# Mutating a nanobody against an ant MADF domain protein

The target was a MADF domain-containing protein from ants (Formicidae), possibly a single domain of it.

Target sequence: MFYKEDEDGNLLDDISESKELDKEIISIVRANRFLYNKNEKLYSNTQMKRLAWTTIGENLSKKKTGVEVEHRFAQLRQRFVKERKKVIQSQGRSGAGASHQIYTPQWDLYNDLMFLADTIKHRK

Starting nanobody: EVQLVESGGGLVQAGESLRLSCAASGSTSGIYSMGWYRQPPGKQREGVAAIIFGVFKKYAESVKGRFAISKANAKNTVYLQMNSLRPEDTAVYYCKVEDEDGDYWGQGTQVTVSS

Backbone model:
């Protein structure tokens, strides 16, 4: 059984169905900086972004629409932002040396998404 | 604007290899596709290979397994490695760049394959 259900009967397929598919999406986005880096010329070009998401979807090992791919990447980015915030906040704490502990993310895709780290603004 | 500089054409024997290159310069930040078209003698220009969004490689059926496209991103340069050349590969090869503002074409380079 590859999937779990939560108490509400929702499948966990957004997380477990497509870890390999998520890695495909992440890899392609990493290669196309304008999809995530506001300093890129094409970052504000909505037509080019739509073409890129559609092209990614057509070329995944399991075909998806551009809307589905964009939405899935937004979910992955949102989770990465939450995990990255925990790491950053744990690094900024001062205190007794032995009691200071760096938060270590347990999410398999965290390191795959580290290319986003410099594009994310965190609370002070 | 994008400027294109092509090189690598020439005359070779059937079965030999050539490597074409195309370097893009100028306003290159809007480029999303780089590739190659060819025009055989007396025929319409046809697509050969392209790299789209830096990762998706597309090939004409007639060249699959023999030609390989690659890109040096730091140089905005695309390469076409042409192996096992045949007389029917004889053509003028054109670099094509697709940019958000439109398409750009190289001047073309002659490839001639003799038997």
């Amino acid at each position: 059984m590859f999937y779990k259900e939560d108490e509400d009967g929702n499948l966990l397929d957004d997380i477990s169905e497509s870890k390999e598919l998520d890695k495909e999406i992440i890899s392609i986005v990493r290669a196309n900086r304008f999809l995530y880096n506001k300093n890129e010329k094409l970052y504000s070009n909505t037509q080019m972004k739509r073409l890129a998401w559609t092209t990614i979807g057509e070329n995944l090992s399991k075909k998806k629409t551009g809307v589905e791919v964009e939405h899935r990447f937004a979910q992955l980015r949102q989770r990465f932002v939450k995990e990255r915030k925990k790491v950053i906040q744990s690094q900024g704490r001062s205190g007794a040396g032995a009691s200071h502990q760096i938060y270590t993310p347990q999410w398999d895709l965290y390191n795959d998404l580290m290319f986003l780290a410099d594009t994310i603004k965190h609370r002070k | 604007e994008v400027q294109l500089v092509e090189s690598g054409g020439g005359l070779v024997q059937a079965g030999e290899s050539l490597r074409l290159s195309c370097a893009a310069s100028g306003s290159t930040s809007g480029i999303y596709s780089m590739g190659w078209y060819r025009q055989p003698p007396g025929k319409q220009r046809e697509g050969v290979a392209a790299i789209i969004f830096g990762v998706f490689k597309k090939y004409a059926e007639s060249v699959k397994g023999r030609f390989a496209i690659s890109k040096a991103n730091a140089k905005n340069t695309v390469y076409l490695q042409m192996n096992s050349l045949r007389p029917e590969d004889t053509a003028v090869y054109y670099c094509k760049v697709e940019d958000e503002d439109g398409d750009y074409w190289g001047q073309g380079t002659q490839v001639t394959v003799s038997s």

The site on the target was mostly helical, comprising I28, A31, F34, L42, M48, L51, A52, T55, I56 and N59, with N32 and N45 in loops. Numbering runs sequentially along each chain and follows no antibody scheme. All structures were modeled, and all effects on binding are estimates that no experiment has checked.

Each mutant was built from and compared with the parent sequence, meaning the best design up to that point.

## S29->D/K58->E

The first mutant placed two acidic side chains on the nanobody. In CDR1, S29 had only grazed target K41, while K58 in CDR2 had formed a hydrogen bond to target N59.

The pair underperformed in silico, and no reliable binding arrangement emerged. Losing the lysine's hydrogen bond or adding negative charge may have mattered, but the two mutations could not be judged separately here.

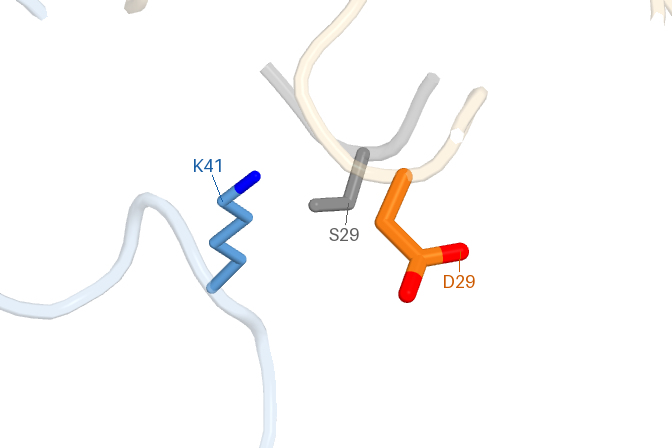
S29->D beside target K41, with the old side chain in gray, the new one in orange and the target residue in blue. Only one of the repeated predictions is pictured each time, with dashes for its possible hydrogen bonds; the text counts only contacts that most of the models share.

## S29->A

Nanobody S29, at the edge of target K41, was next changed alone to alanine. Predicted binding was essentially unchanged, so the parent sequence stayed. A29 rested against K41, while the hydrogen bond from nanobody K58 to target N59 disappeared, and the gain and loss may have canceled out.

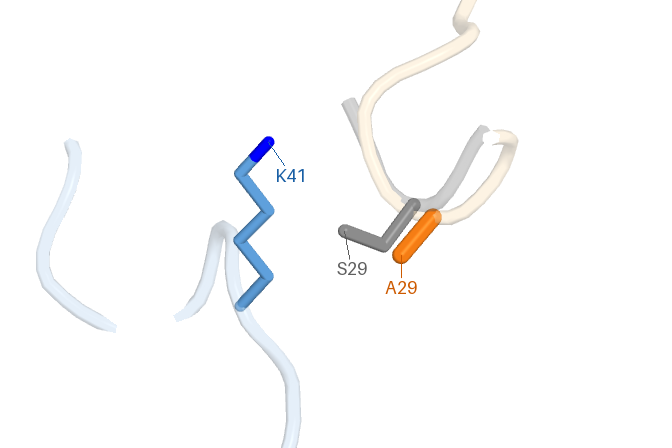
S29->A shown with target K41.

## F53->K

Lysine replaced F53 in CDR2, which had nestled among target F34, M48, L51, A52 and T55 and made a backbone hydrogen bond to target N32.

This was predicted to diminish binding sharply, and the nanobody could no longer be placed with confidence. Burying a charge among mostly nonpolar residues is costly, and a flexible lysine probably could not replace the ring's broad surface.

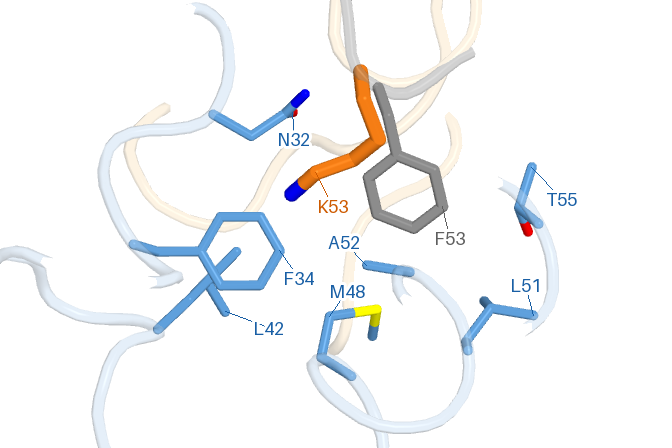
F53->K laid onto the parent's pose, amid target residues including F34, M48 and L51.

## F56->I

In CDR2, F56 had leaned on target I28, T55, I56 and N59. Exchanging it for isoleucine gave a mutant that outperformed the starting nanobody in silico and became the parent sequence.

The isoleucine kept target I28, T55 and N59 but no longer reached target I56. Nearby, nanobody V55 settled against target I28 and A31, and nanobody F53 against target N32. Nanobody K58 lost its hydrogen bond to N59, and nanobody E100 lost both its salt bridge to target K41 and its packing with target L42. The smaller side chain may have let CDR2 seat more closely, outweighing those losses.

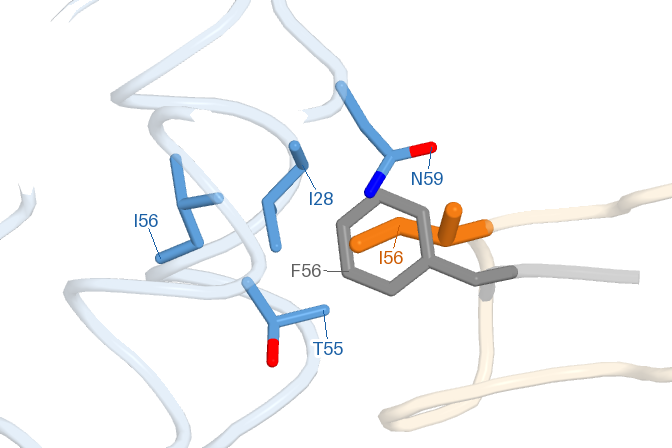
F56->I with target I28, T55, I56 and N59.

## V55->F

Nanobody V55, the CDR2 residue now lying against target I28 and A31, was enlarged to phenylalanine. The mutation was computed to be strongly unfavorable. No dependable model of the complex resulted, suggesting that a space suited to valine was too shallow for a ring.

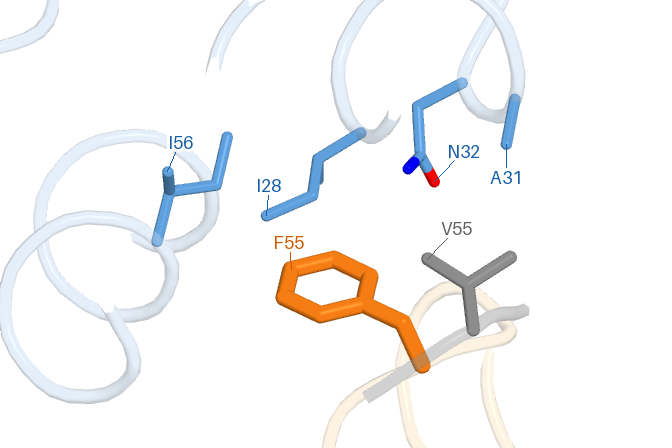
V55->F near target I28, A31, N32 and I56.

## F53->V

Valine was substituted for nanobody F53, which had contacted target N32, F34, M48, L51, A52 and T55. This mutant underperformed by a wide margin in silico, and its position on the target was uncertain. Nonpolar character alone was apparently insufficient, as a short, branched side chain probably could not span the patch that the ring had covered.

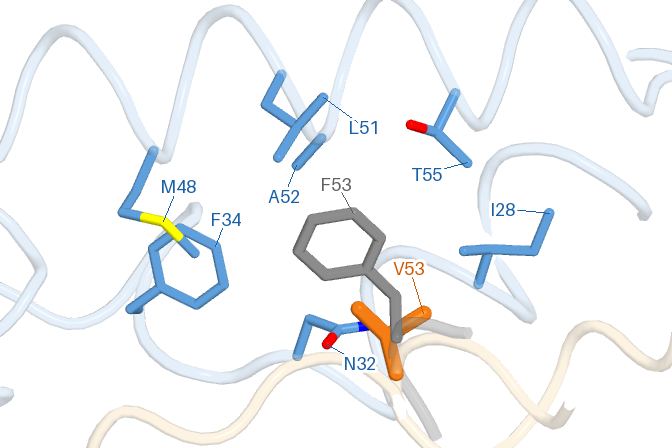
F53->V overlaid on the parent's pose, with target residues including N32, F34, M48 and T55.

## V55->F/I56->F

Two adjacent CDR2 residues became phenylalanine: V55, which had touched target I28 and A31, and I56, which had touched target I28, T55 and N59.

Together they were predicted to diminish binding greatly, leaving no trustworthy pose. Restoring the original ring at 56 thus failed to rescue phenylalanine at 55, consistent with crowding against the target helix.

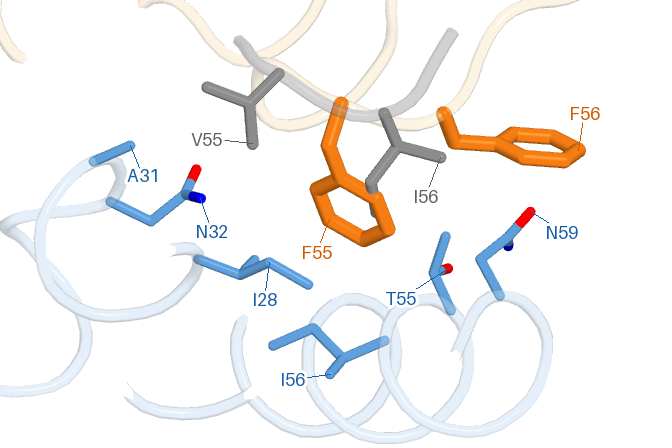
V55->F/I56->F with target I28, A31, N32, T55, I56 and N59.

## Y32->E

Glutamate took the place of Y32 in CDR1, which had lain across target M48 and L51. The computed effect was highly unfavorable, and the complex could not be modeled reliably. Methionine and leucine offer a carboxylate no polar partner, so the mutation likely traded useful packing for a poorly hydrated charge.

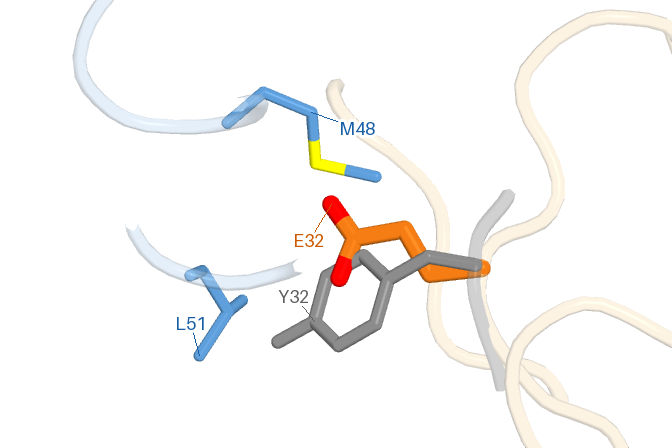
Y32->E next to target M48 and L51.

## F53->K with isoleucine at 56

Lysine was tried at nanobody position 53 again, now in a parent sequence whose F53 pressed against target N32 as well as F34, M48, L51, A52 and T55.

The mutant underperformed severely in silico and yielded no convincing pose. The change at 56 had apparently made this patch no more hospitable to a charge.

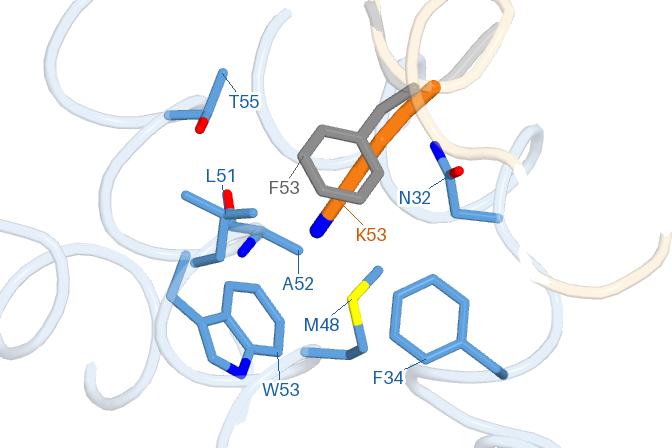
F53->K superimposed on the parent's pose, with target residues including F34, M48, A52 and W53.

## Y32->I

Nanobody Y32, in contact with target M48 and L51, was changed to isoleucine. The substitution was computed to be unfavorable.

I32 held on to M48 but lost L51, and nanobody V55 slipped off target A31. The predicted penalty was milder than with glutamate, suggesting that a nonpolar side chain did part of the job, while tyrosine's reach let it cover both target residues.

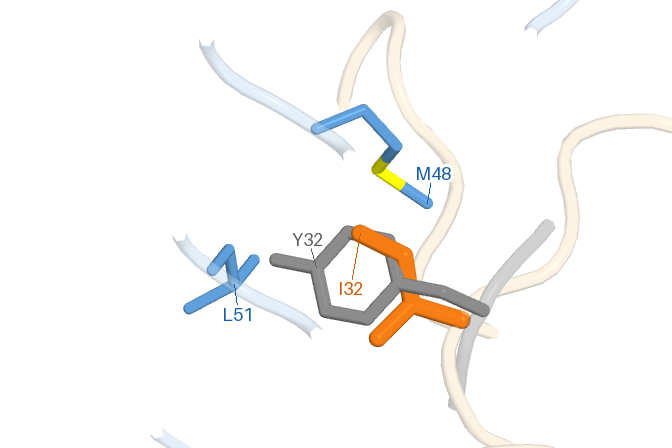
Y32->I alongside target M48 and L51.

## V55->Y

Tyrosine was introduced at nanobody V55, which had sat against target I28 and A31. A large drop in binding was predicted, with no credible placement of the nanobody. Since tyrosine and phenylalanine fared alike, the ring's bulk was a likelier cause than the hydroxyl group.

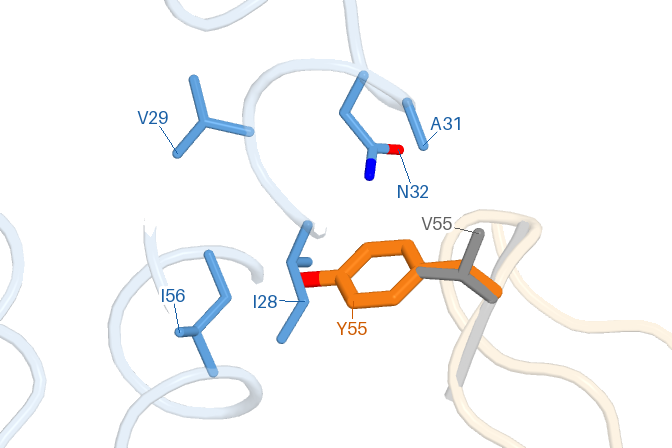
V55->Y laid onto the parent's pose, near target I28, V29, A31, N32 and I56.

## F53->Y

This mutation added just a hydroxyl to nanobody F53, whose neighbors were target N32, F34, M48, L51, A52 and T55. It was computed to be very unfavorable, and the binding geometry became uncertain. The tip of the ring may have been too enclosed to admit a polar group or give it a hydrogen-bond partner.

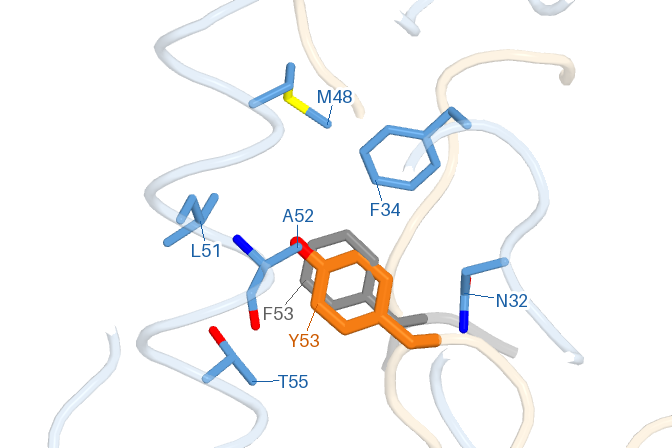
F53->Y among target N32, F34, M48, L51, A52 and T55.

## E100->L

In CDR3, leucine replaced E100, which by then only brushed target K41, L42, N45 and M48. The mutation was predicted to boost binding and joined F56->I in the parent sequence.

L100 lay against target Q47 and M48. With the glutamate's original salt bridge already gone, there was probably little to lose, and leucine could extend the nonpolar cover over M48.

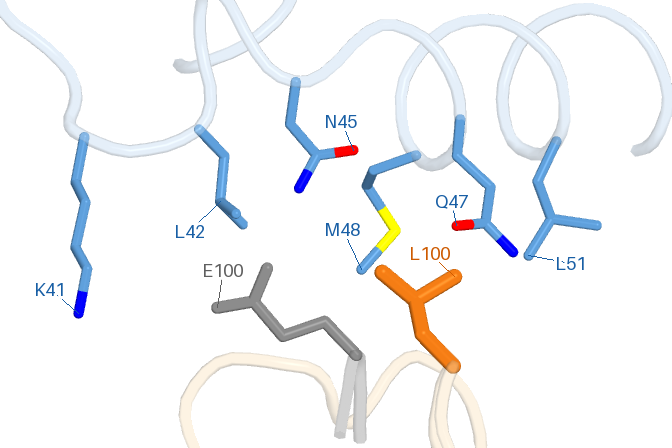
E100->L with target K41, L42, N45, Q47, M48 and L51.

## I56->F

Nanobody I56, now resting on target I28 and N59, was reverted to phenylalanine. The reversion underperformed the parent sequence in silico.

The ring reached target I28, T55, I56 and N59, but nanobody V55 lost target A31. This mirrored F56->I and supported the idea that a larger residue can touch more of the target while keeping its neighbor from seating well.

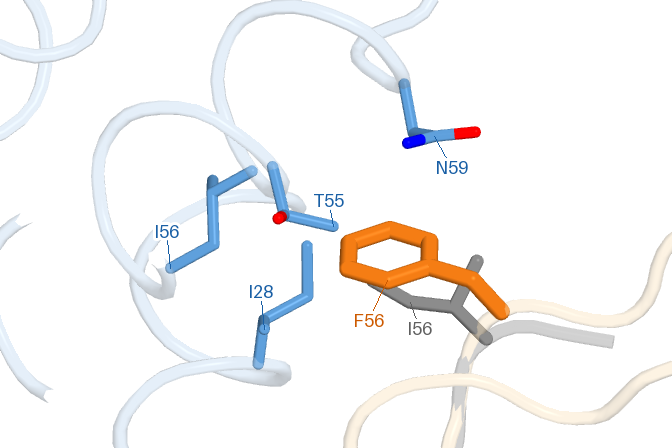
I56->F facing target I28, T55, I56 and N59.

## F53->T

Threonine replaced nanobody F53, removing the ring that had met target N32, F34, M48, L51, A52 and T55. Predicted binding fell steeply, and no pose could be trusted. Shaped like valine but more polar, threonine presumably left much of the hydrophobic patch uncovered.

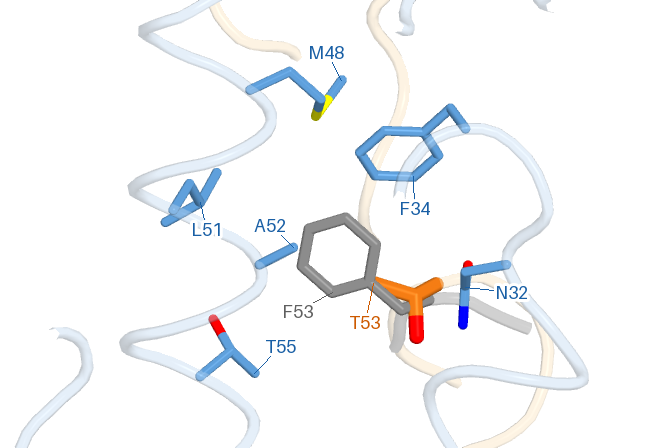
F53->T overlaid on the parent's pose, with target N32, F34, M48, L51, A52 and T55.

## G30->R/I52->L

This mutant altered G30 in CDR1, which had skimmed target M48, and I52 in CDR2, which had scarcely reached target T55. The combination outperformed the parent sequence in silico, and both mutations were carried forward.

L52 fitted against T55, whereas R30 made only glancing contact with target L42 and M48. Leucine's different branching may have improved the fit, and arginine can replace a flexible glycine with a more constrained backbone, but neither was tested alone, so the credit belonged to the pair.

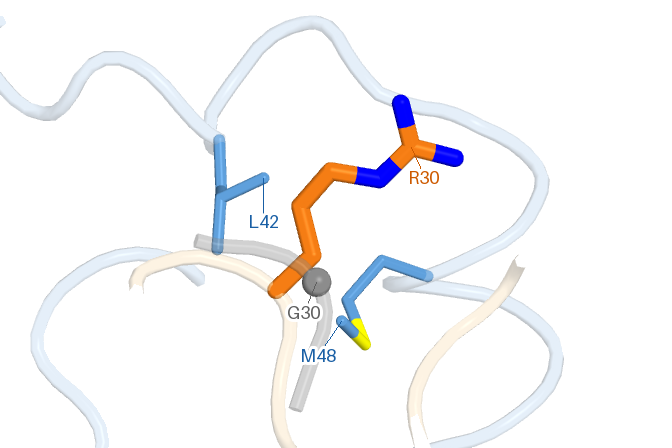
G30->R near target L42 and M48.

## K58->E

The charge at nanobody K58, now only marginally in touch with target N59, was reversed with glutamate. The change was predicted to diminish binding and was not kept.

E58 formed a hydrogen bond to N59, so the contacts did not explain the result. A broader electrostatic effect was possible, and would also fit S29->D/K58->E.

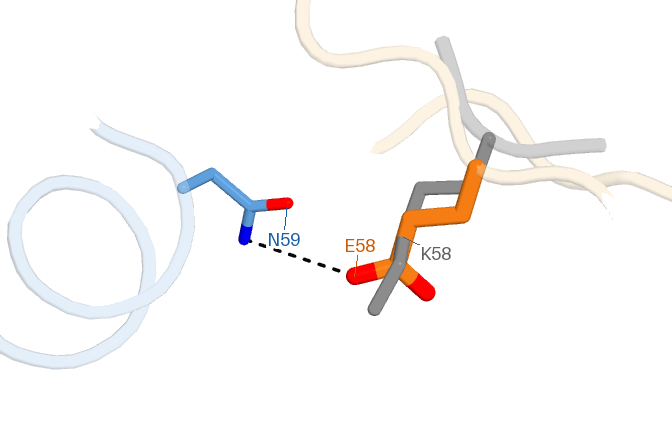
K58->E beside target N59.

## The resulting nanobody

The best design carried G30->R/I52->L/F56->I/E100->L. It far outperformed the starting nanobody in silico, and its interface was predicted with confidence.

Final sequence: EVQLVESGGGLVQAGESLRLSCAASGSTSRIYSMGWYRQPPGKQREGVAAILFGVIKKYAESVKGRFAISKANAKNTVYLQMNSLRPEDTAVYYCKVEDLDGDYWGQGTQVTVSS

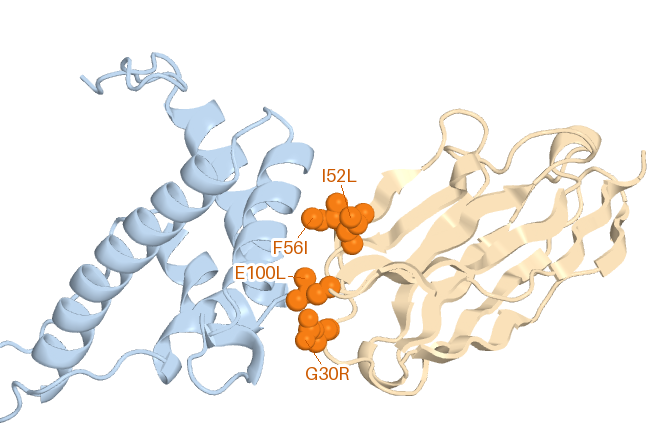
The final complex, with the target in pale blue, the nanobody in pale orange and the side chains that differ from the start as orange spheres.

## What the predictions favored for this target

The predictions favored a largely nonpolar interface centered on CDR2. Nanobody F53 anchored it, covering target F34, M48, L51, A52 and T55 and making a backbone hydrogen bond to N32. Beside it, compact aliphatic residues were preferred: valine at 55 against target I28 and A31, and isoleucine at 56 against target I28 and N59.

The other loops converged on target M48, where the models favored tyrosine at nanobody position 32 and leucine at 100. Leucine at 52, against target T55, and arginine at 30 were supported only as a pair.

The changes most worth avoiding, by these predictions, were replacing nanobody F53, even with tyrosine, putting an aromatic ring at 55, and putting glutamate at 32. Smaller penalties came with isoleucine at 32, phenylalanine at 56 and glutamate at 58. Overall, the models favored hydrophobic side chains sized to fit their place on the target's helices.